The starting design is a nanobody that sits against a mostly helical patch of a DUF1127 domain-containing protein from Rhodobacterales, using all three CDR loops and part of its framework. Every structure and outcome here is a computed prediction, and none has been measured in a laboratory.

Target sequence: MAYTTSIRTAPTLIERLVAFKNDLAERHAKYRVYRTTLNELQTLSDRELADLGLSPSNVKSVAYEAAYKN

Starting nanobody: EVQLVESGGGLVQAGGSLRLSCAASGFTFSDYHMDWYRQAPGKQRVVVASILPSGLTLYSNSVKGRFTISRDNAKNTVYLQMNSLKPEDTAVYYCAASSDESRRGGLYYWGQGTQVTVSS

Modelled complex:
């Protein structure tokens, strides 16, 4: 059985530049989510962290997952 | 003026479900950390669920997997969906709001609370 070859249009230079700019914007937005989430977690008391199943030692990991593991 | 008004409490059989709502006003809702606390008779008020401005949700181990916190920024409302309710979930449930700045000063805003009673 032969596969049908499909022809795809190559993206234009403008389309590639837009894709690159959007990728940079997305990475910056994720970093902002990381920083914001981390700052929010760092204002919680040790009691609140413990009640929510967290410790001061794992808040960076939690913030990273919130920002990058959607 | 900041106001938090809880609703949706009531009497429910064990294994049942309730949905609590908290309508908020007087602050920029999307910037605030929103929490549900509960206080059983004779016990301290404890946090059971939190939703951060970033959208991160956090749960105590006693409710994880059964309760779901959510927010609707267009309606300035936070919800607590409570499933698989147990008699030990019986408490007054409080909505709370704070920002990074208000927490640094030890300031939280509280609603008046709504009673949830789970019978066996």
């Amino acid at each position: 059985m032969a596969y049908t070859t499909s022809i795809r249009t190559a993206p234009t230079l403008i389309e590639r530049l837009v894709a690159f700019k959007n990728d940079l914007a997305e990475r910056h937005a994720k970093y902002r989510v990381y920083r914001t989430t981390l700052n929010e977690l760092q204002t919680l008391s040790d009691r609140e962290l413990a009640d929510l199943g967290l410790s001061p030692s794992n808040v960076k990991s939690v913030a990273y997952e919130a920002a990058y593991k959607n | 003026e900041v106001q938090l008004v809880e609703s949706g409490g009531g009497l429910v059989q064990a294994g049942g479900s309730l949905r609590l709502s908290c309508a908020a006003s007087g602050f920029t809702f999307s910037d605030y950390h929103m929490d549900w606390y509960r206080q059983a008779p004779g016990k301290q008020r404890v946090v059971v669920a939190s939703i951060l401005p970033s959208g991160l949700t956090l749960y105590s181990n006693s409710v994880k997997g059964r309760f779901t916190i959510s927010r609707d920024n267009a309606k300035n409302t936070v919800y607590l969906q409570m499933n698989s309710l147990k008699p030990e979930d019986t408490a007054v449930y409080y909505c709370a709001a704070s920002s990074d700045e208000s927490r640094r000063g030890g300031l939280y805003y509280w609603g008046q609370g709504t009673q949830v009673t789970v019978s066996s």

Numbering runs sequentially along each chain and follows no antibody scheme. In CDR2, binder L52, L56 and L58 cover a surface that includes target L41, L52 and L54, while binder S54 hydrogen-bonds to target T37 and E40. CDR1 touches target L44, and CDR3 reaches target E40, T43 and E48. Each mutant is made from, and compared with, the best version so far, called the working design.

What happens with L52H, which replaces a binder leucine resting on target E40 and L41? The modelled interface deteriorates sharply, and the nanobody has no reliable placement. Histidine may be a poor substitute for leucine's nonpolar surface.

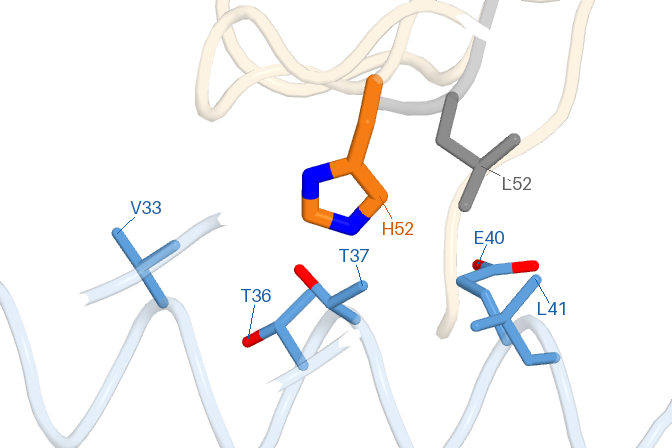
L52H is shown near target T37, E40 and L41, with the old side chain gray, the new one orange and target residues blue. Each close-up shows one of several predicted models, with close polar atoms joined by dashes; the text follows the consensus of the predictions, so the two can differ.

How does L52Y fare together with L56I, which reshapes the binder leucine lying on target T37 and L41? The predicted loss is large. No dependable pose emerges, and either mutation could be responsible.

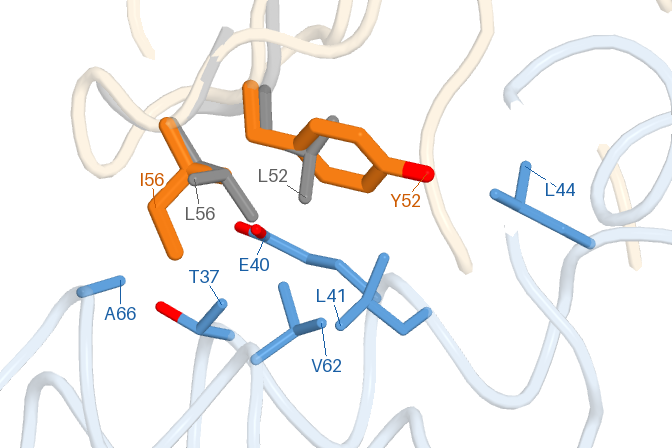
L52Y and L56I are overlaid on the earlier pose beside target T37, E40, L41 and V62.

In CDR1, what does H33W do to a contact with target L44? The modelled interface deteriorates and the pose becomes uncertain. Tryptophan's double ring may be awkward to fit here.

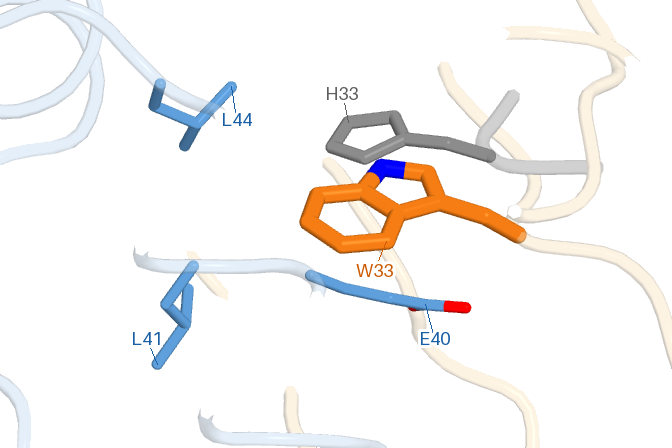
H33W appears with target E40, L41 and L44.

And what of L52W, which puts tryptophan at the binder position over target E40 and L41? The prediction holds about level, and the working design keeps leucine. Tryptophan touches both residues plus target T37. Hydrogen bonds appear from binder H33 to target E40 and between the backbones of binder Y59 and target G53. However, binder Q44, S50 and P53 lose contacts, and binder D100 comes near the like-charged target E40, so the changes may cancel.

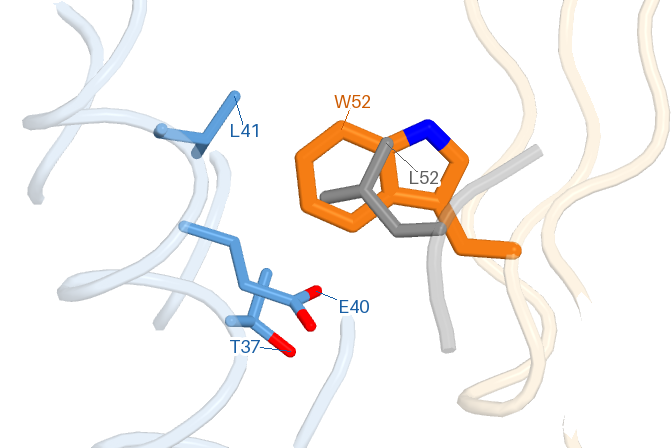
L52W is drawn against target T37, E40 and L41.

Binder S50 touches target L52, so what follows from S50F? A predicted loss results, with no trustworthy pose. Phenylalanine generally pairs well with leucine, but it may lack room here.

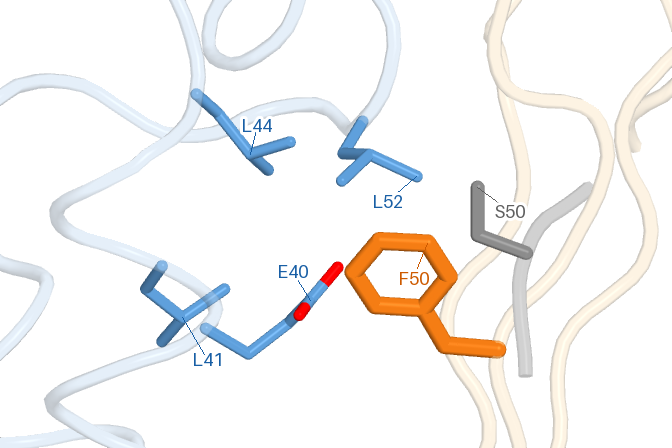
S50F is shown among target E40, L41, L44 and L52.

What if that serine changes through S50D, while L58H replaces the binder leucine lying on target L52 and L54? The modelled interface deteriorates greatly, leaving the placement unresolved. Burying charged or polar groups against leucines is probably costly, though the two effects cannot be separated.

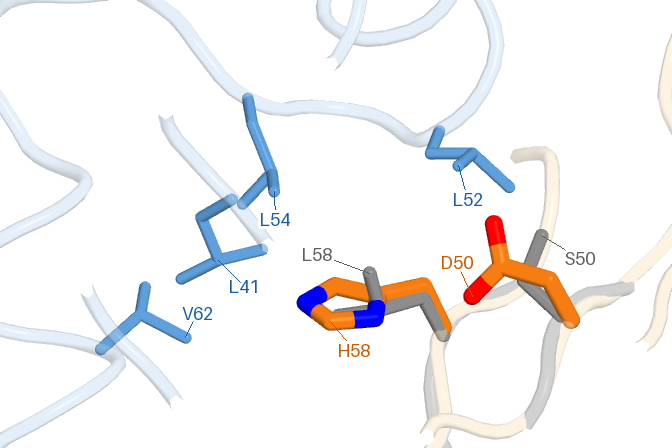
S50D and L58H are superimposed on the earlier pose near target L41, L52 and L54.

Binder P53 touches target E40, binder D100 meets target E40 and T43, and binder R103 hydrogen-bonds to that threonine; what do P53R, D100H and R103S do together? They bring a predicted loss. Without a reliable pose, contacts cannot show which mutation matters.

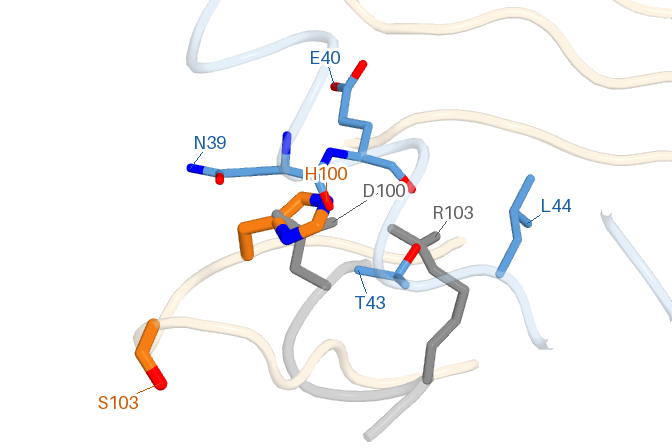
D100H and R103S appear beside target N39, E40, T43 and L44.

How about L58D, opposite target L52 and L54, combined with R103Q, at the bond to target T43? The predicted loss is severe, and no clear pose remains. A carboxylate facing leucines is one plausible cause, and removal of the arginine is another.

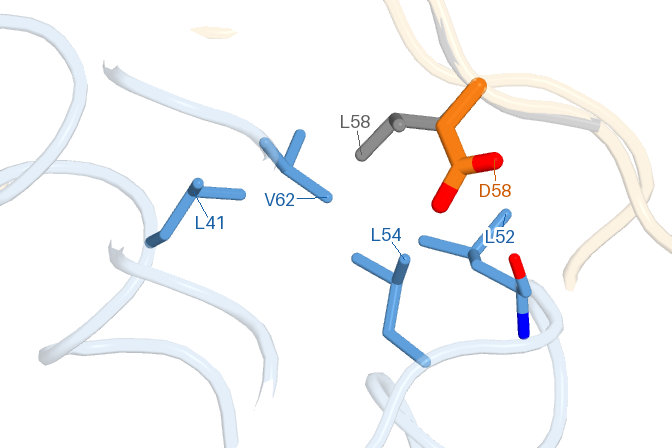
L58D is placed on the earlier pose with target L41, L52, L54 and V62.

What happens when H33W, over target L44, is paired with Y108R, which replaces a tyrosine hydrogen-bonded to target E48? The modelled interface deteriorates. Binder W33 lies on target E40 and L44, but binder R108 only grazes target E48, so opposite charges do not guarantee a salt bridge. Binder S50 and L52 also lose their hold on target L52 and L41, respectively, which suggests disturbed CDR2 packing.

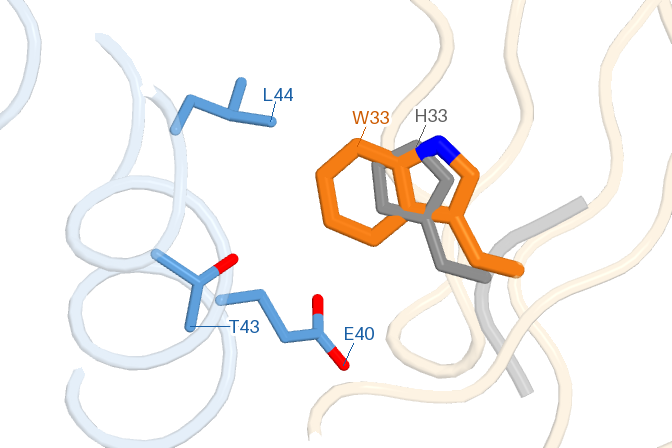
H33W is seen with target E40, T43 and L44.

What does L52K change by putting a positive charge where leucine meets target E40 and L41? The modelled interface is about as good as before, and the mutation is not kept. Lysine stays against target E40 but leaves target L41. Binder R103 gains a salt bridge to target E48, perhaps offsetting a bond lost between binder S54 and target T37. Since lysine and tryptophan are both tolerated, neither polarity nor size alone explains the histidine result.

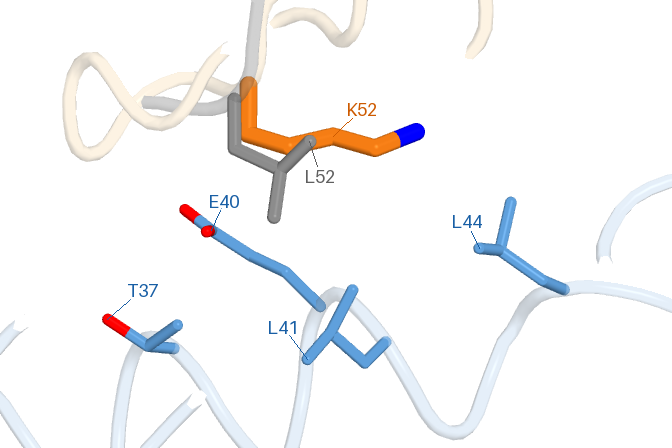
L52K is shown next to target T37, E40, L41 and L44.

How does L52F, over target E40 and L41, combine with L58T, over target L52 and L54? A large predicted loss follows, with the docking uncertain. Threonine may cover the target leucines too poorly, although phenylalanine could contribute as well.

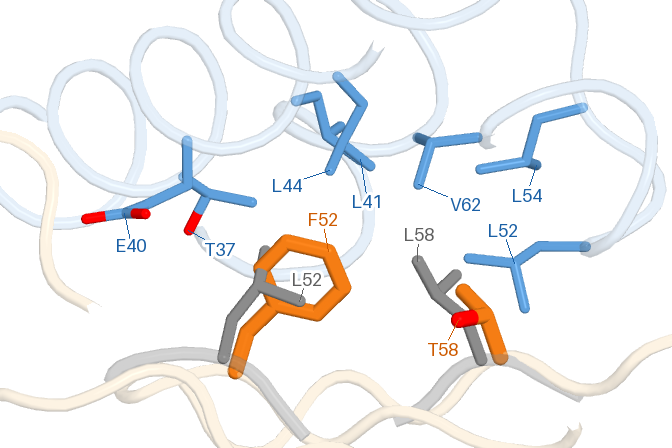
L52F and L58T appear with target E40, L41, L52 and L54.

What does R103L do alone, replacing the arginine that lies against and hydrogen-bonds to target T43? The modelled interface deteriorates steeply, and no credible pose is found. Arginine's reach, hydrogen bonding or positive charge probably matters beside this acidic surface.

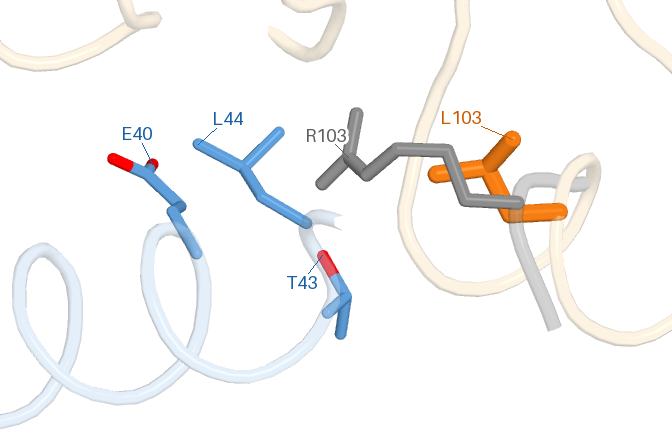
R103L is overlaid on the earlier pose near target E40, T43 and L44.

Back at the binder histidine on target L44, what comes of H33Y? The modelled interface improves, and this mutant becomes the working design. Tyrosine rests on target E40 and L44 and hydrogen-bonds to the E40 backbone. Binder R103 trades its bond to target T43 for a salt bridge with target E48, while binder D100 loosens from T43. A single ring tipped with a hydroxyl seems to fit in a way that histidine and tryptophan do not.

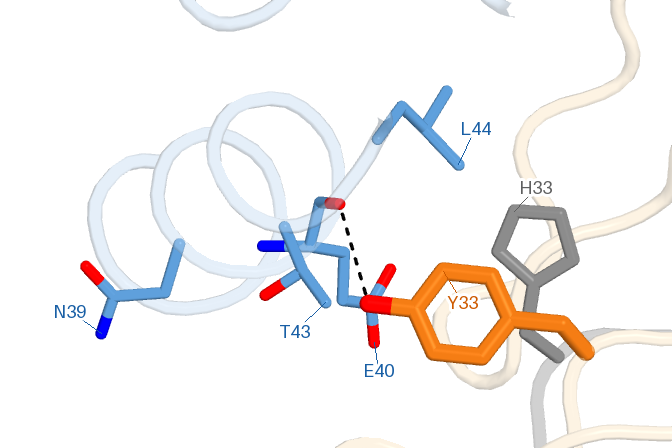
H33Y is drawn with target N39, E40, T43 and L44.

What is the effect of L58G, which removes the side chain contacting target L52 and L54? The predicted loss is large, and the pose is no longer well defined. Lost nonpolar packing is the likely reason, consistent with the other mutants that replace this leucine, though glycine also adds flexibility.

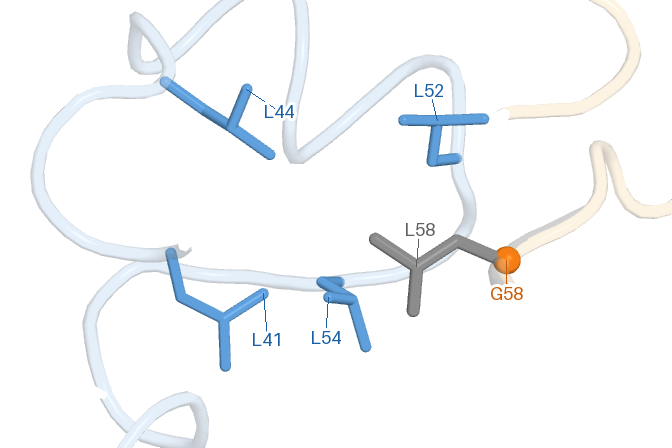
L58G is set on the earlier pose beside target L41, L44, L52 and L54.

How do S50Y, against target L52, L56I, against target T37 and L41, and Y59W, in light contact with target L52 and G53, fare together? The modelled interface deteriorates badly and yields no settled arrangement. Crowding is possible, but no single mutation can be blamed.

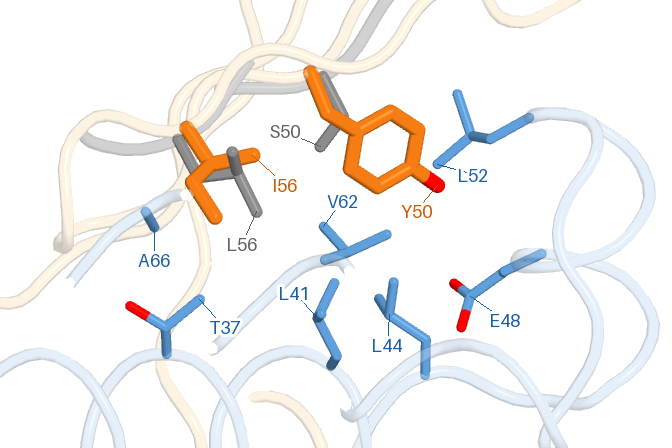
S50Y and L56I are shown among target T37, L41, L44 and L52.

Binder D100 now only brushes target T43, and binder G105 has no lasting contact, so what do D100Q and G105L bring? They give a predicted gain, and both enter the working design. Glutamine lies against target T43 and hydrogen-bonds to it and to the backbone of target N39, while binder Y33 also reaches T43. Binder L105 makes no steady contact. Replacing a negative charge near target E40 with a neutral amide may explain the gain, but that mutation is not tested alone.

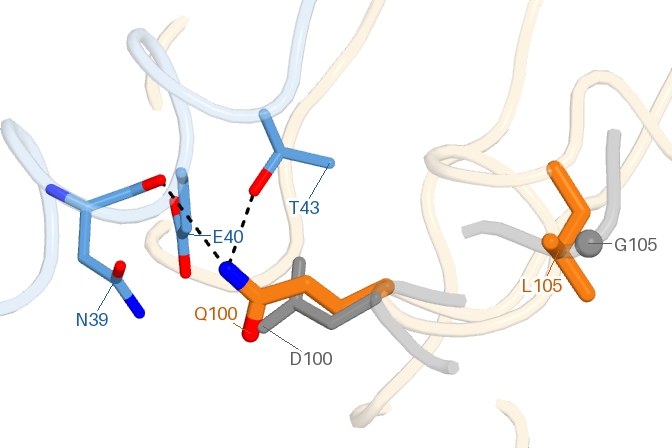
D100Q and G105L appear with target N39, E40 and T43.

What if Q100L replaces that glutamine at target N39 and T43, while T57A alters a binder residue without a regular partner? The prediction is essentially unchanged, so neither is carried forward. Binder A57 remains uninvolved, and binder L100 leans on target E40 and T43, where packing may compensate for the missing hydrogen bonds.

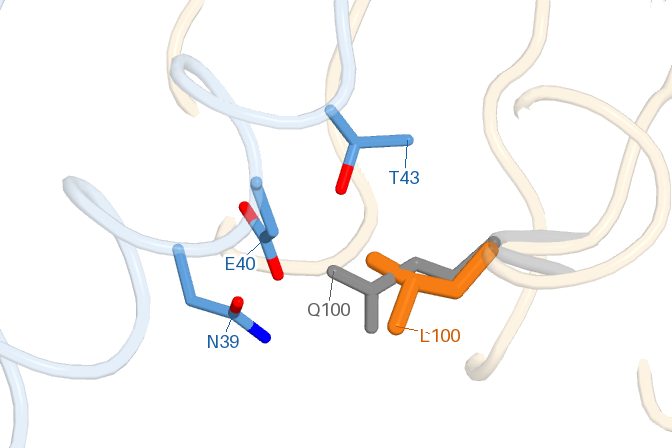
Q100L is seen beside target N39, E40 and T43.

Binder L56 now touches target T37, L41 and V62, while binder R103 lies along target T43 and L44 and pairs with E48; what follows from L56V with R103Y? The result is a heavy predicted loss, with no reliable placement. Valine's shorter reach, the removal of arginine's charge or both could account for it.

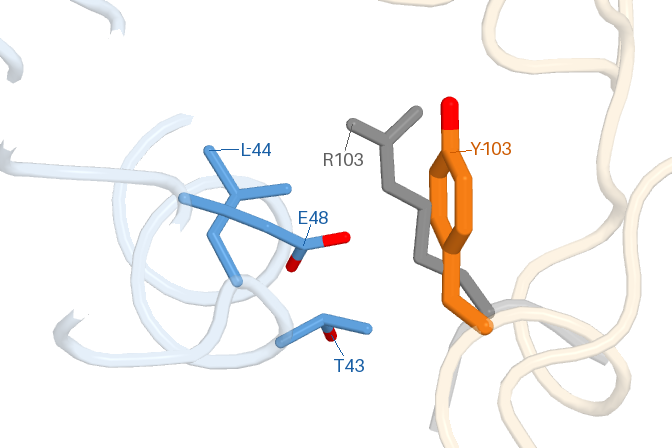
R103Y is superimposed on the earlier pose with target T43, L44 and E48.

What happens when D31S and T57P, at binder positions lacking stable target contacts, accompany Y108F, which removes a hydroxyl from the residue bonded to target E48? The modelled interface improves, and the working design takes all three. Binder S31 and P57 still have no steady partner, and binder F108 only skims target E48. The contacts do not explain this gain.

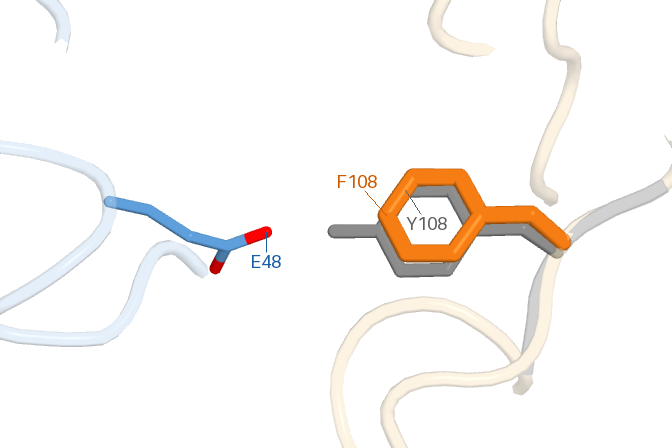
Y108F is shown next to target E48.

This mutant ranks highest in the series, with a confidently modelled interface and a large predicted gain over the start. It carries D31S, H33Y, T57P, D100Q, G105L and Y108F.

Final nanobody: EVQLVESGGGLVQAGGSLRLSCAASGFTFSSYYMDWYRQAPGKQRVVVASILPSGLPLYSNSVKGRFTISRDNAKNTVYLQMNSLKPEDTAVYYCAASSQESRRLGLFYWGQGTQVTVSS

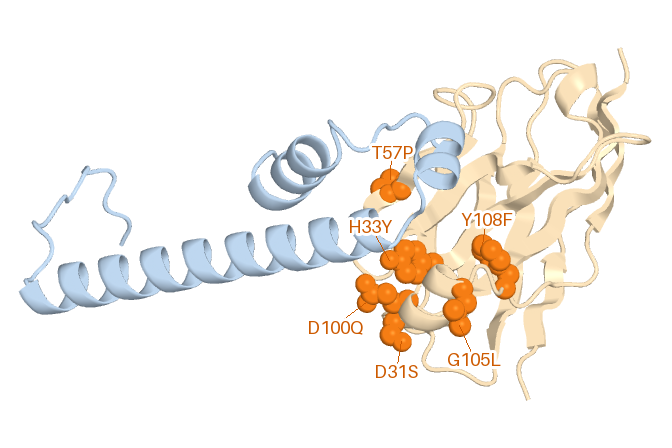
The whole final complex has the target in pale blue, the binder in pale orange and the side chains that differ from the start as orange spheres.

Against this target, the predictions favor nonpolar cover for its leucines, bordered by polar contacts. Binder L58 on target L52 and L54 has the clearest support in that cover. Beside it are binder L56 on target T37 and L41, binder V47 on target D51 and L52, and a small serine at binder position 50. Binder position 52 accepts leucine, tryptophan or lysine.

Along target residues 40 to 48, the predictions favor tyrosine at binder position 33, for packing and a backbone hydrogen bond, and arginine at binder position 103, reaching target E48. Binder P53 and S54 hold target E40, and glutamine or leucine serves at binder position 100 against target T43. The binder changes to avoid, according to the predictions, are tryptophan at 33, a bulky ring at 50, histidine at 52, and giving up L58 or R103. Branched replacements for binder L56 also deserve caution, though they appear only alongside other mutations.